Interviewer: The target is the CRISPR system Cms protein Csm2 from Methanobrevibacter: MSDINDVIGKINACGTLSEIPTKDFLDAETGYAHIVAKNSKKLNTTQLRKFFAALKKLEQKDTWDEIETEFYLLKPRMAVSVGRKNLPKPFYDVILAAMAKVDNVSDEEVIVKNFDIFVKFFEAIVAYHKYEEEVSKSQRRRY

The starting design is a 65-residue minibinder: DSPRLEREMSAALKQVKDNFGDDVAFALEYFIDDFRETTAGESTDSAVSLFRLLFAAFVEALEAQ

Predicted structure:
């Protein structure tokens, strides 16, 4: 059993993304984002940053109508990266689970709030991935 | 109607397998499984329209890579 499957299970169990406490997503010790970053074998930094850059552009938008199409287009774009072996499938599965909890309600203010939380979750994965890379480099160095 | 969507999906899978190979076709299958689940409550017309949009984006991303 992998820690990533536990994260997927927790996300699947919520009603919508804003129901999950910030600590559960982001905590350095126990947070979902760090677990995903640490346990995603061969996570490609270039692909991760590409998708994050797309999300940051959408974050500039004010309404769900402005975000919705590009949000949906993220799924096939990530699927291609999985098929090309540039993105690990377990990471894709976590992101799909989180995305399913963004627009699964009818209240647009809640949807936009969920989208903001999703972007923060993705951002935290990027940050913890960078952290894990730096830890790995430090452990290989000598004094 | 469900048969129309399934014909669209089958045609897309064949196209991807023939032109890009099995690994990419399996990735499209994963996408299709998610698409079915997330659009289960949608009308056939809406689901087909959305599938065509998302599949075009899938192909565009393949051709850019």
């Amino acid at each position: 059993m992998s820690d990533i499957n536990d994260v997927i299970g927790k996300i699947n169990a919520c009603g919508t993304l804003s129901e999950i406490p910030t600590k559960d997503f982001l905590d350095a010790e126990t947070g979902y984002a760090h677990i995903v970053a640490k346990n995603s074998k061969k996570l490609n930094t270039t692909q991760l940053r590409k998708f994050f850059a797309a999300l940051k552009k959408l974050e500039q938008k004010d309404t769900w109508d402005e975000i919705e199409t590009e949000f949906y287009l993220l799924k096939p774009r990530m699927a291609v990266s999985v098929g090309r072996k540039n993105l690990p499938k377990p990471f894709y599965d976590v992101i799909l689970a989180a995305m399913a909890k963004v627009d699964n309600v009818s209240d647009e203010e809640v949807i936009v709030k969920n989208f903001d939380i999703f972007v923060k979750f993705f951002e935290a994965i990027v940050a913890y991935h960078k952290y894990e890379e730096e830890v790995s480099k430090s452990q290989r160095r000598r004094y | 109607d469900s048969p129309r969507l399934e014909r669209e999906m089958s045609a897309a899978l064949k196209q991807v397998k023939d032109n890009f190979g099995d690994d990419v076709a399996f990735a499209l299958e994963y996408f299709i499984d998610d698409f079915r689940e997330t659009t289960a409550g949608e009308s056939t017309d809406s689901a087909v329209s959305l599938f065509r949009l998302l599949f075009a984006a899938f192909v565009e991303a393949l051709e850019a890579q």

Where do they meet?

Designer: On a mostly helical surface. The binder's helix 3 lies against target Y72, L73, P76, R77, A79, V80 and R84, while its helix 2 meets target K75, P76, G83, K85, K89 and L96. All structures and binding effects here are computed, not measured.

Interviewer: What is the verdict on L62->A in the binder: tighter, looser or the same?

Designer: Much tighter, by prediction. Like leucine, alanine at this helix 3 position rests on target V80 and makes a backbone hydrogen bond to R84. Elsewhere, binder V24 gains contact with target R84, and binder Y30 with target V82, so removing bulk may let helix 2 settle closer. This variant becomes the baseline.

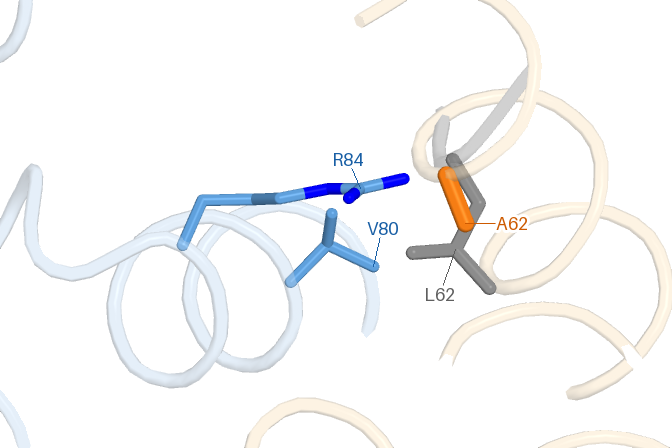
L62->A is shown near target V80 and R84, with the old side chain gray, the new one orange and target residues blue. Throughout, dashed lines are the polar contacts of just the one model drawn; a bond that most other predictions lack is treated as absent in the text.

Interviewer: Can Q65->H be regarded as beneficial?

Designer: No, it is predicted to be detrimental. The binder's terminal glutamine lies against target R84, which histidine only grazes. A flexible amide may follow the arginine better than a ring does. Glutamine stays.

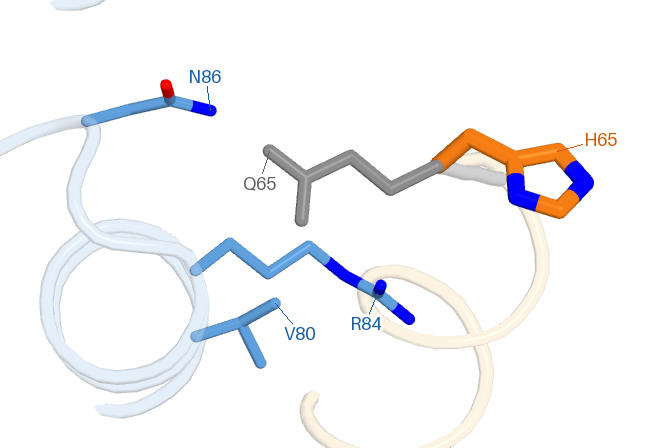
Q65->H is shown with target V80, R84 and N86.

Interviewer: Does V24->N together with T38->Q weaken binding?

Designer: Yes, greatly, in the model. Both sit in helix 2. Valine leans on target R84, whereas asparagine only brushes V80, G83 and R84. Binder position 38 skims target K75 either way, with glutamine also grazing A100, and binder Y30 loses target V82. Lost nonpolar packing is a plausible cause, but neither substitution is isolated, and neither is kept.

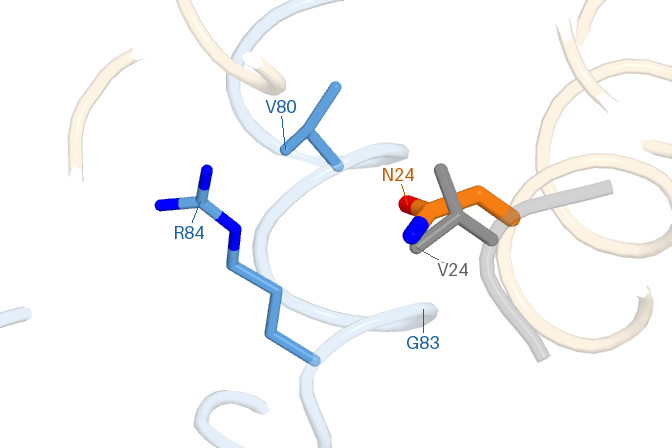
V24->N is shown with target V80, G83 and R84.

Interviewer: Does A62->M represent an improvement?

Designer: No, a large predicted regression. Alanine fits against target V80, but with methionine the binder has no reliable placement. Since alanine also beats leucine, space here seems limited, and alanine remains.

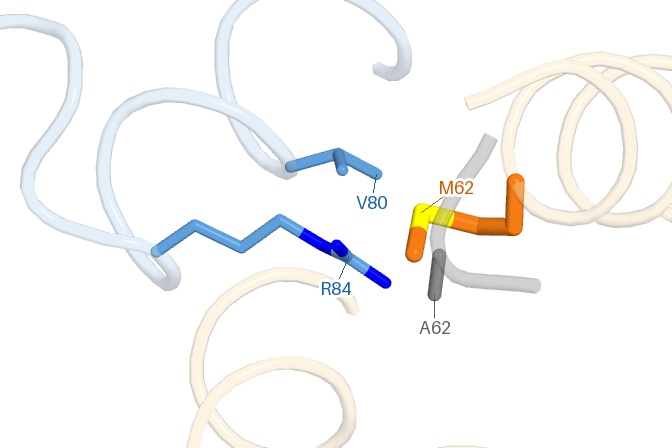
A62->M appears beside target V80 and R84.

Interviewer: Does A27->G reduce the binder's hold on the target?

Designer: No, the predicted hold becomes firmer. This helix 2 alanine lightly touches target A79, V82 and G83, and glycine still grazes A79 and G83. No new contact explains the gain. Glycine usually costs helix stability, but losing the methyl group may ease a close approach between helices. It joins the baseline.

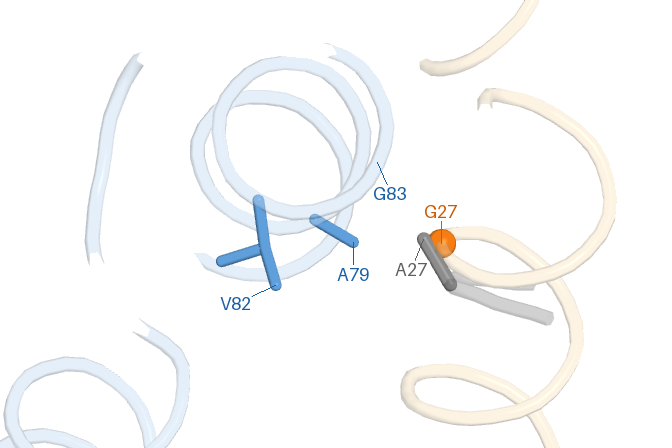
A27->G is shown with target A79, V82 and G83.

Interviewer: How would F58->S change the interaction?

Designer: It would be expected to weaken it sharply. From helix 3, phenylalanine covers target P76, A79 and V80, while serine reaches only P76. Binder A62 also loses its packing on target V80, although binder A57 gains target L73. A small polar group probably leaves this hydrophobic patch poorly covered, so phenylalanine stays.

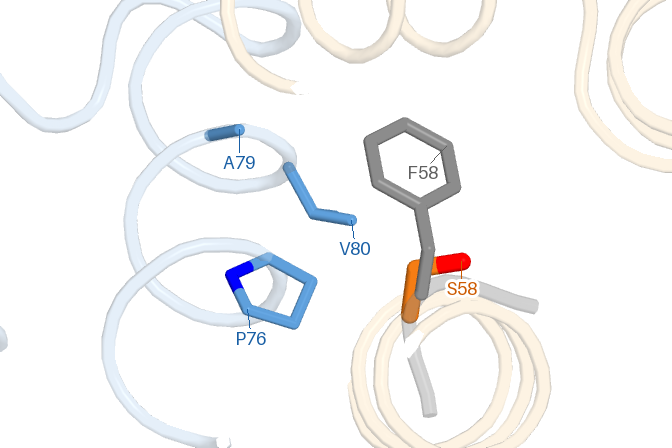
F58->S is shown with target P76, A79 and V80.

Interviewer: And D34->L: tighter, looser or the same?

Designer: Far looser, as modelled. Leucine preserves this helix 2 position's contact with target L96 but cannot form aspartate's salt bridge to K75. Binder Y30 also trades target V82 for contact with Y92 and a hydrogen bond to D93. That apparently cannot make up for the lost charge pair, and aspartate is retained.

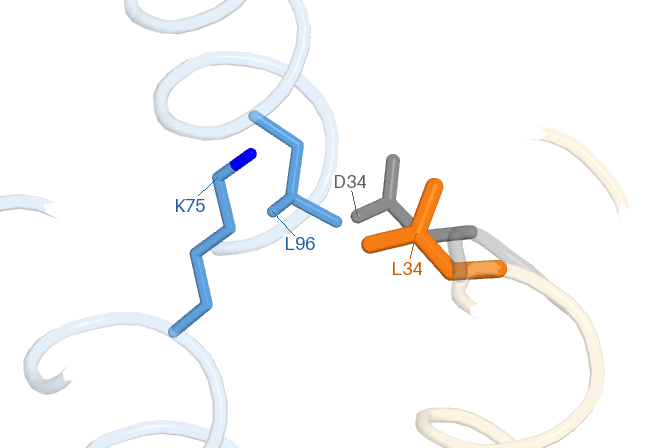
D34->L appears beside target K75 and L96.

Interviewer: Is F58->H combined with A61->F beneficial?

Designer: No, it is predicted to be strongly detrimental. Histidine keeps target P76 and V80 but loses A79. One turn along, the new phenylalanine adds target F51 to alanine's R77 and V80, and binder A57 gains target L73. Added polarity or crowding could outweigh those extra contacts, but the effects cannot be separated. Both substitutions are dropped.

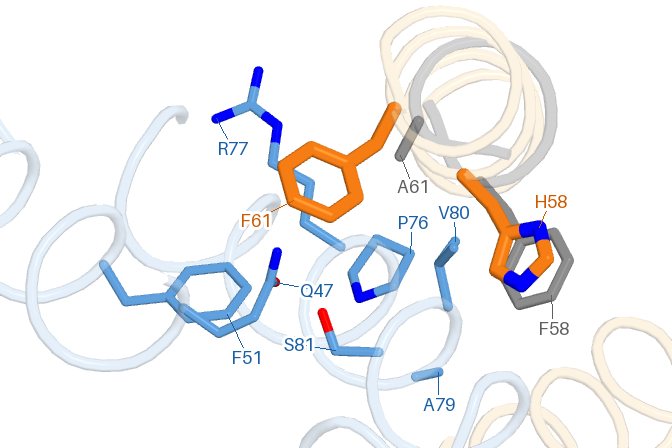
F58->H and A61->F are shown with target residues including F51, P76, R77, A79 and V80.

Interviewer: Does F31->Y weaken binding?

Designer: Yes, predicted binding falls steeply. Either ring, projecting from helix 2, lies against target K75 and P76, so the contacts do not explain it. Perhaps the hydroxyl is buried without a hydrogen-bond partner. The baseline keeps phenylalanine.

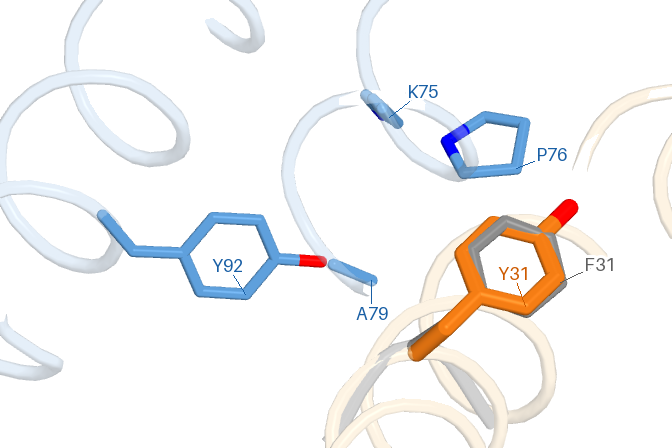
F31->Y is shown with target K75, P76, A79 and Y92.

Interviewer: Is the variant with F26->K and L54->H an improvement?

Designer: Yes, a predicted improvement. Binder position 26, in helix 2, has no consistent target contact before or after. In helix 3, histidine keeps leucine's contacts with target L73 and P76 but gives up Y72. This offers no clear reason for the gain, and neither substitution can take the credit alone. Both enter the baseline.

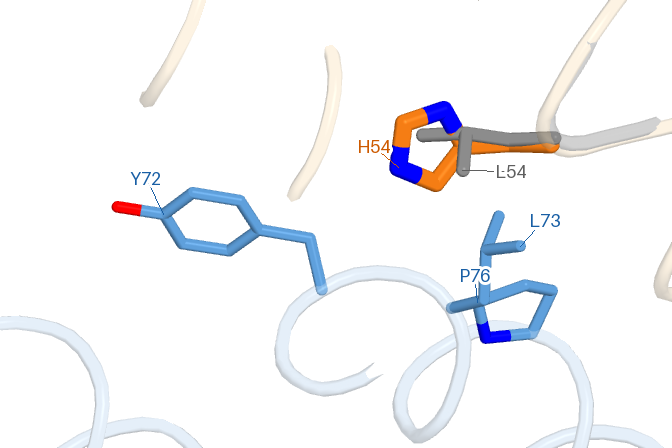
L54->H appears beside target Y72, L73 and P76.

Interviewer: Does G27->W reduce the hold?

Designer: Yes, the computed hold is greatly reduced. Glycine sits just within reach of target A79 and G83, whereas tryptophan yields no dependable bound arrangement. That fits a narrow gap where even alanine is less welcome than glycine, which stays.

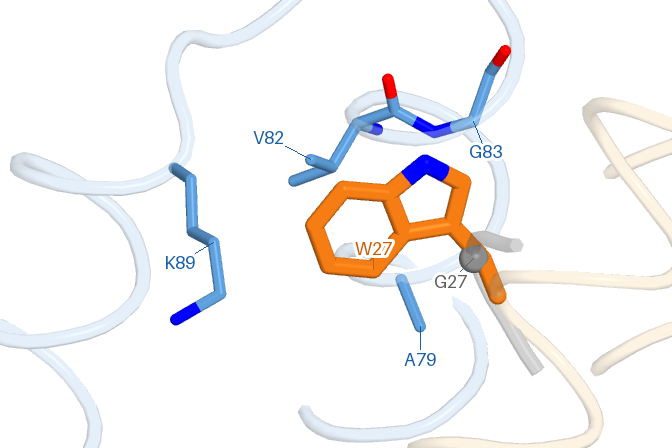
G27->W is shown with target A79, V82, G83 and K89.

Interviewer: How would F31->D change the interaction?

Designer: It would weaken it severely, by prediction. Phenylalanine lies on target K75 and P76, but with aspartate the model cannot place the binder with confidence. Taken with the tyrosine result, this suggests a need for nonpolar packing despite the nearby lysine. The baseline stands.

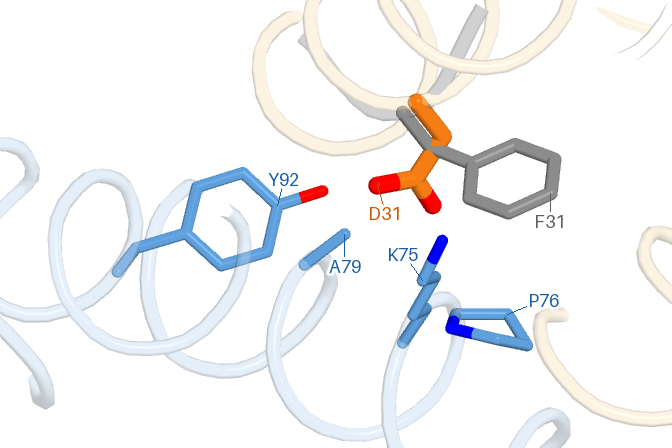
F31->D is shown laid onto the earlier design's pose, with target K75, P76, A79 and Y92.

Interviewer: What is the verdict on L53->H?

Designer: About the same predicted binding. This helix 3 leucine only skims target L73, and histidine skims T69 and L73, while binder H54 picks up target Y72. The position seems peripheral, and the substitution is not carried forward.

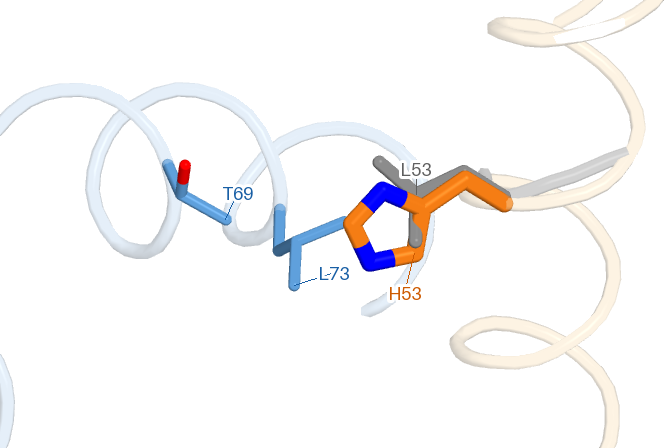
L53->H appears beside target T69 and L73.

Interviewer: Can Y30->E be considered beneficial?

Designer: No, it is highly detrimental in the model. From helix 2, tyrosine spans target V82 and K89. Glutamate keeps K89 and forms a salt bridge with it, but loses V82. The charge pair is probably worth less than the ring's broad contact, so tyrosine remains.

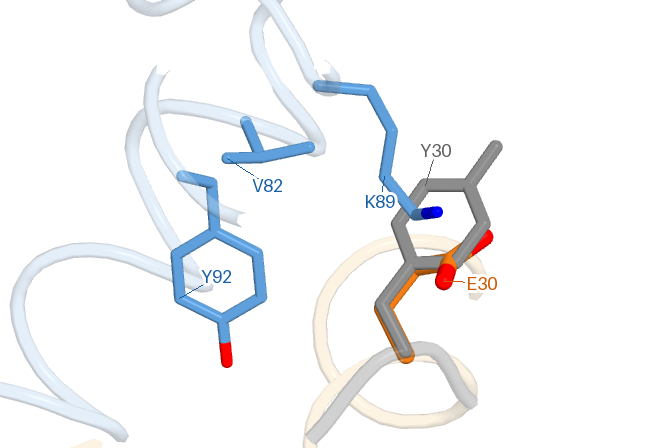
Y30->E is shown with target V82, K89 and Y92.

Interviewer: Does F58->L with A62->M weaken binding?

Designer: Yes, the predicted loss is large. The baseline residues engage target P76, A79, V80 and R84, but the variant has no trustworthy placement to compare. Methionine alone does similar harm on an earlier baseline, so leucine's own effect is unknown. Neither is adopted.

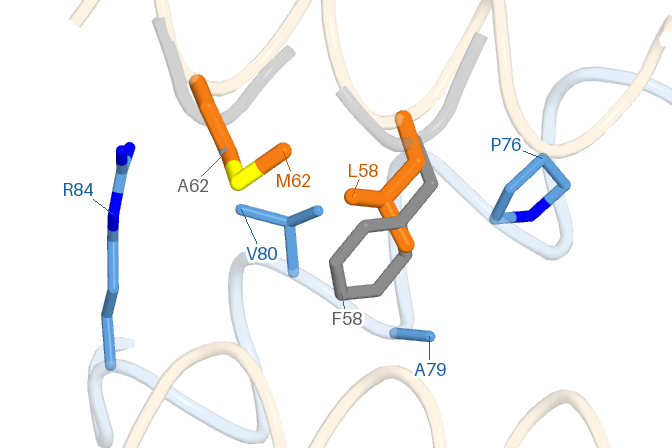
F58->L and A62->M are shown with target P76, A79, V80 and R84.

Interviewer: Does V48->I improve binding?

Designer: No, predicted binding is neither better nor worse. Neither side chain at this helix 3 position makes lasting contact with the target, which likely explains the indifference. Valine stays.

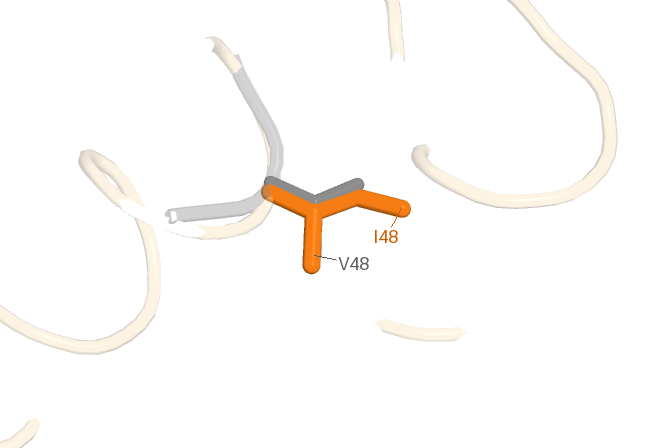
V48->I is shown with no target residue close enough to draw.

Interviewer: Does H54->R loosen the hold?

Designer: No, the modelled hold is essentially unaffected. Histidine contacts target L73 and P76, while arginine contacts Y72 and L73. Exchanging one neighbor for another may roughly balance out, and histidine is kept.

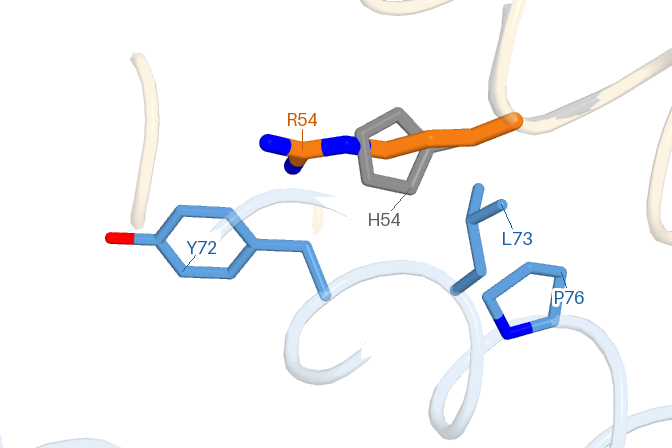
H54->R appears beside target Y72, L73 and P76.

Interviewer: Which design ranks best overall?

Designer: The one carrying F26->K, A27->G, L54->H and L62->A. It has a confidently modelled interface and is predicted to bind far better than the start. Its sequence is: DSPRLEREMSAALKQVKDNFGDDVAKGLEYFIDDFRETTAGESTDSAVSLFRLHFAAFVEAAEAQ

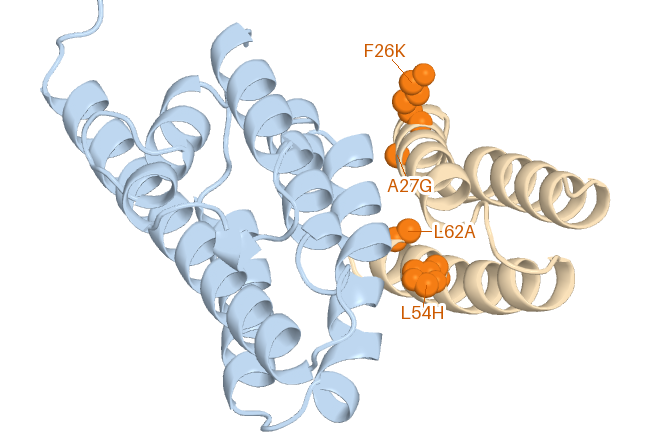
The whole final complex is shown with the target pale blue, the binder pale orange and side chains that differ from the start as orange spheres.

Interviewer: What does this target want from a binder?

Designer: The predictions favor nonpolar rings at binder F31 and F58, covering the patch around target P76, and tyrosine at binder position 30, spanning target V82 and K89. They favor an acid at binder position 34, paired with target K75. Binder D23 also pairs with target K85, though no variant tests it. Binder V24 and Q65 support the contact with target R84, and binder A61 rests on target R77 and V80.

Small residues are preferred where the helices seem to approach closely: glycine at binder position 27 and alanine at 62. There is more latitude at binder positions 48, 53 and 54. The predictions argue against bulk at 27 or 62, polar replacements for F31 or F58, removing the charge at 34, and trading the ring at 30 for a salt bridge.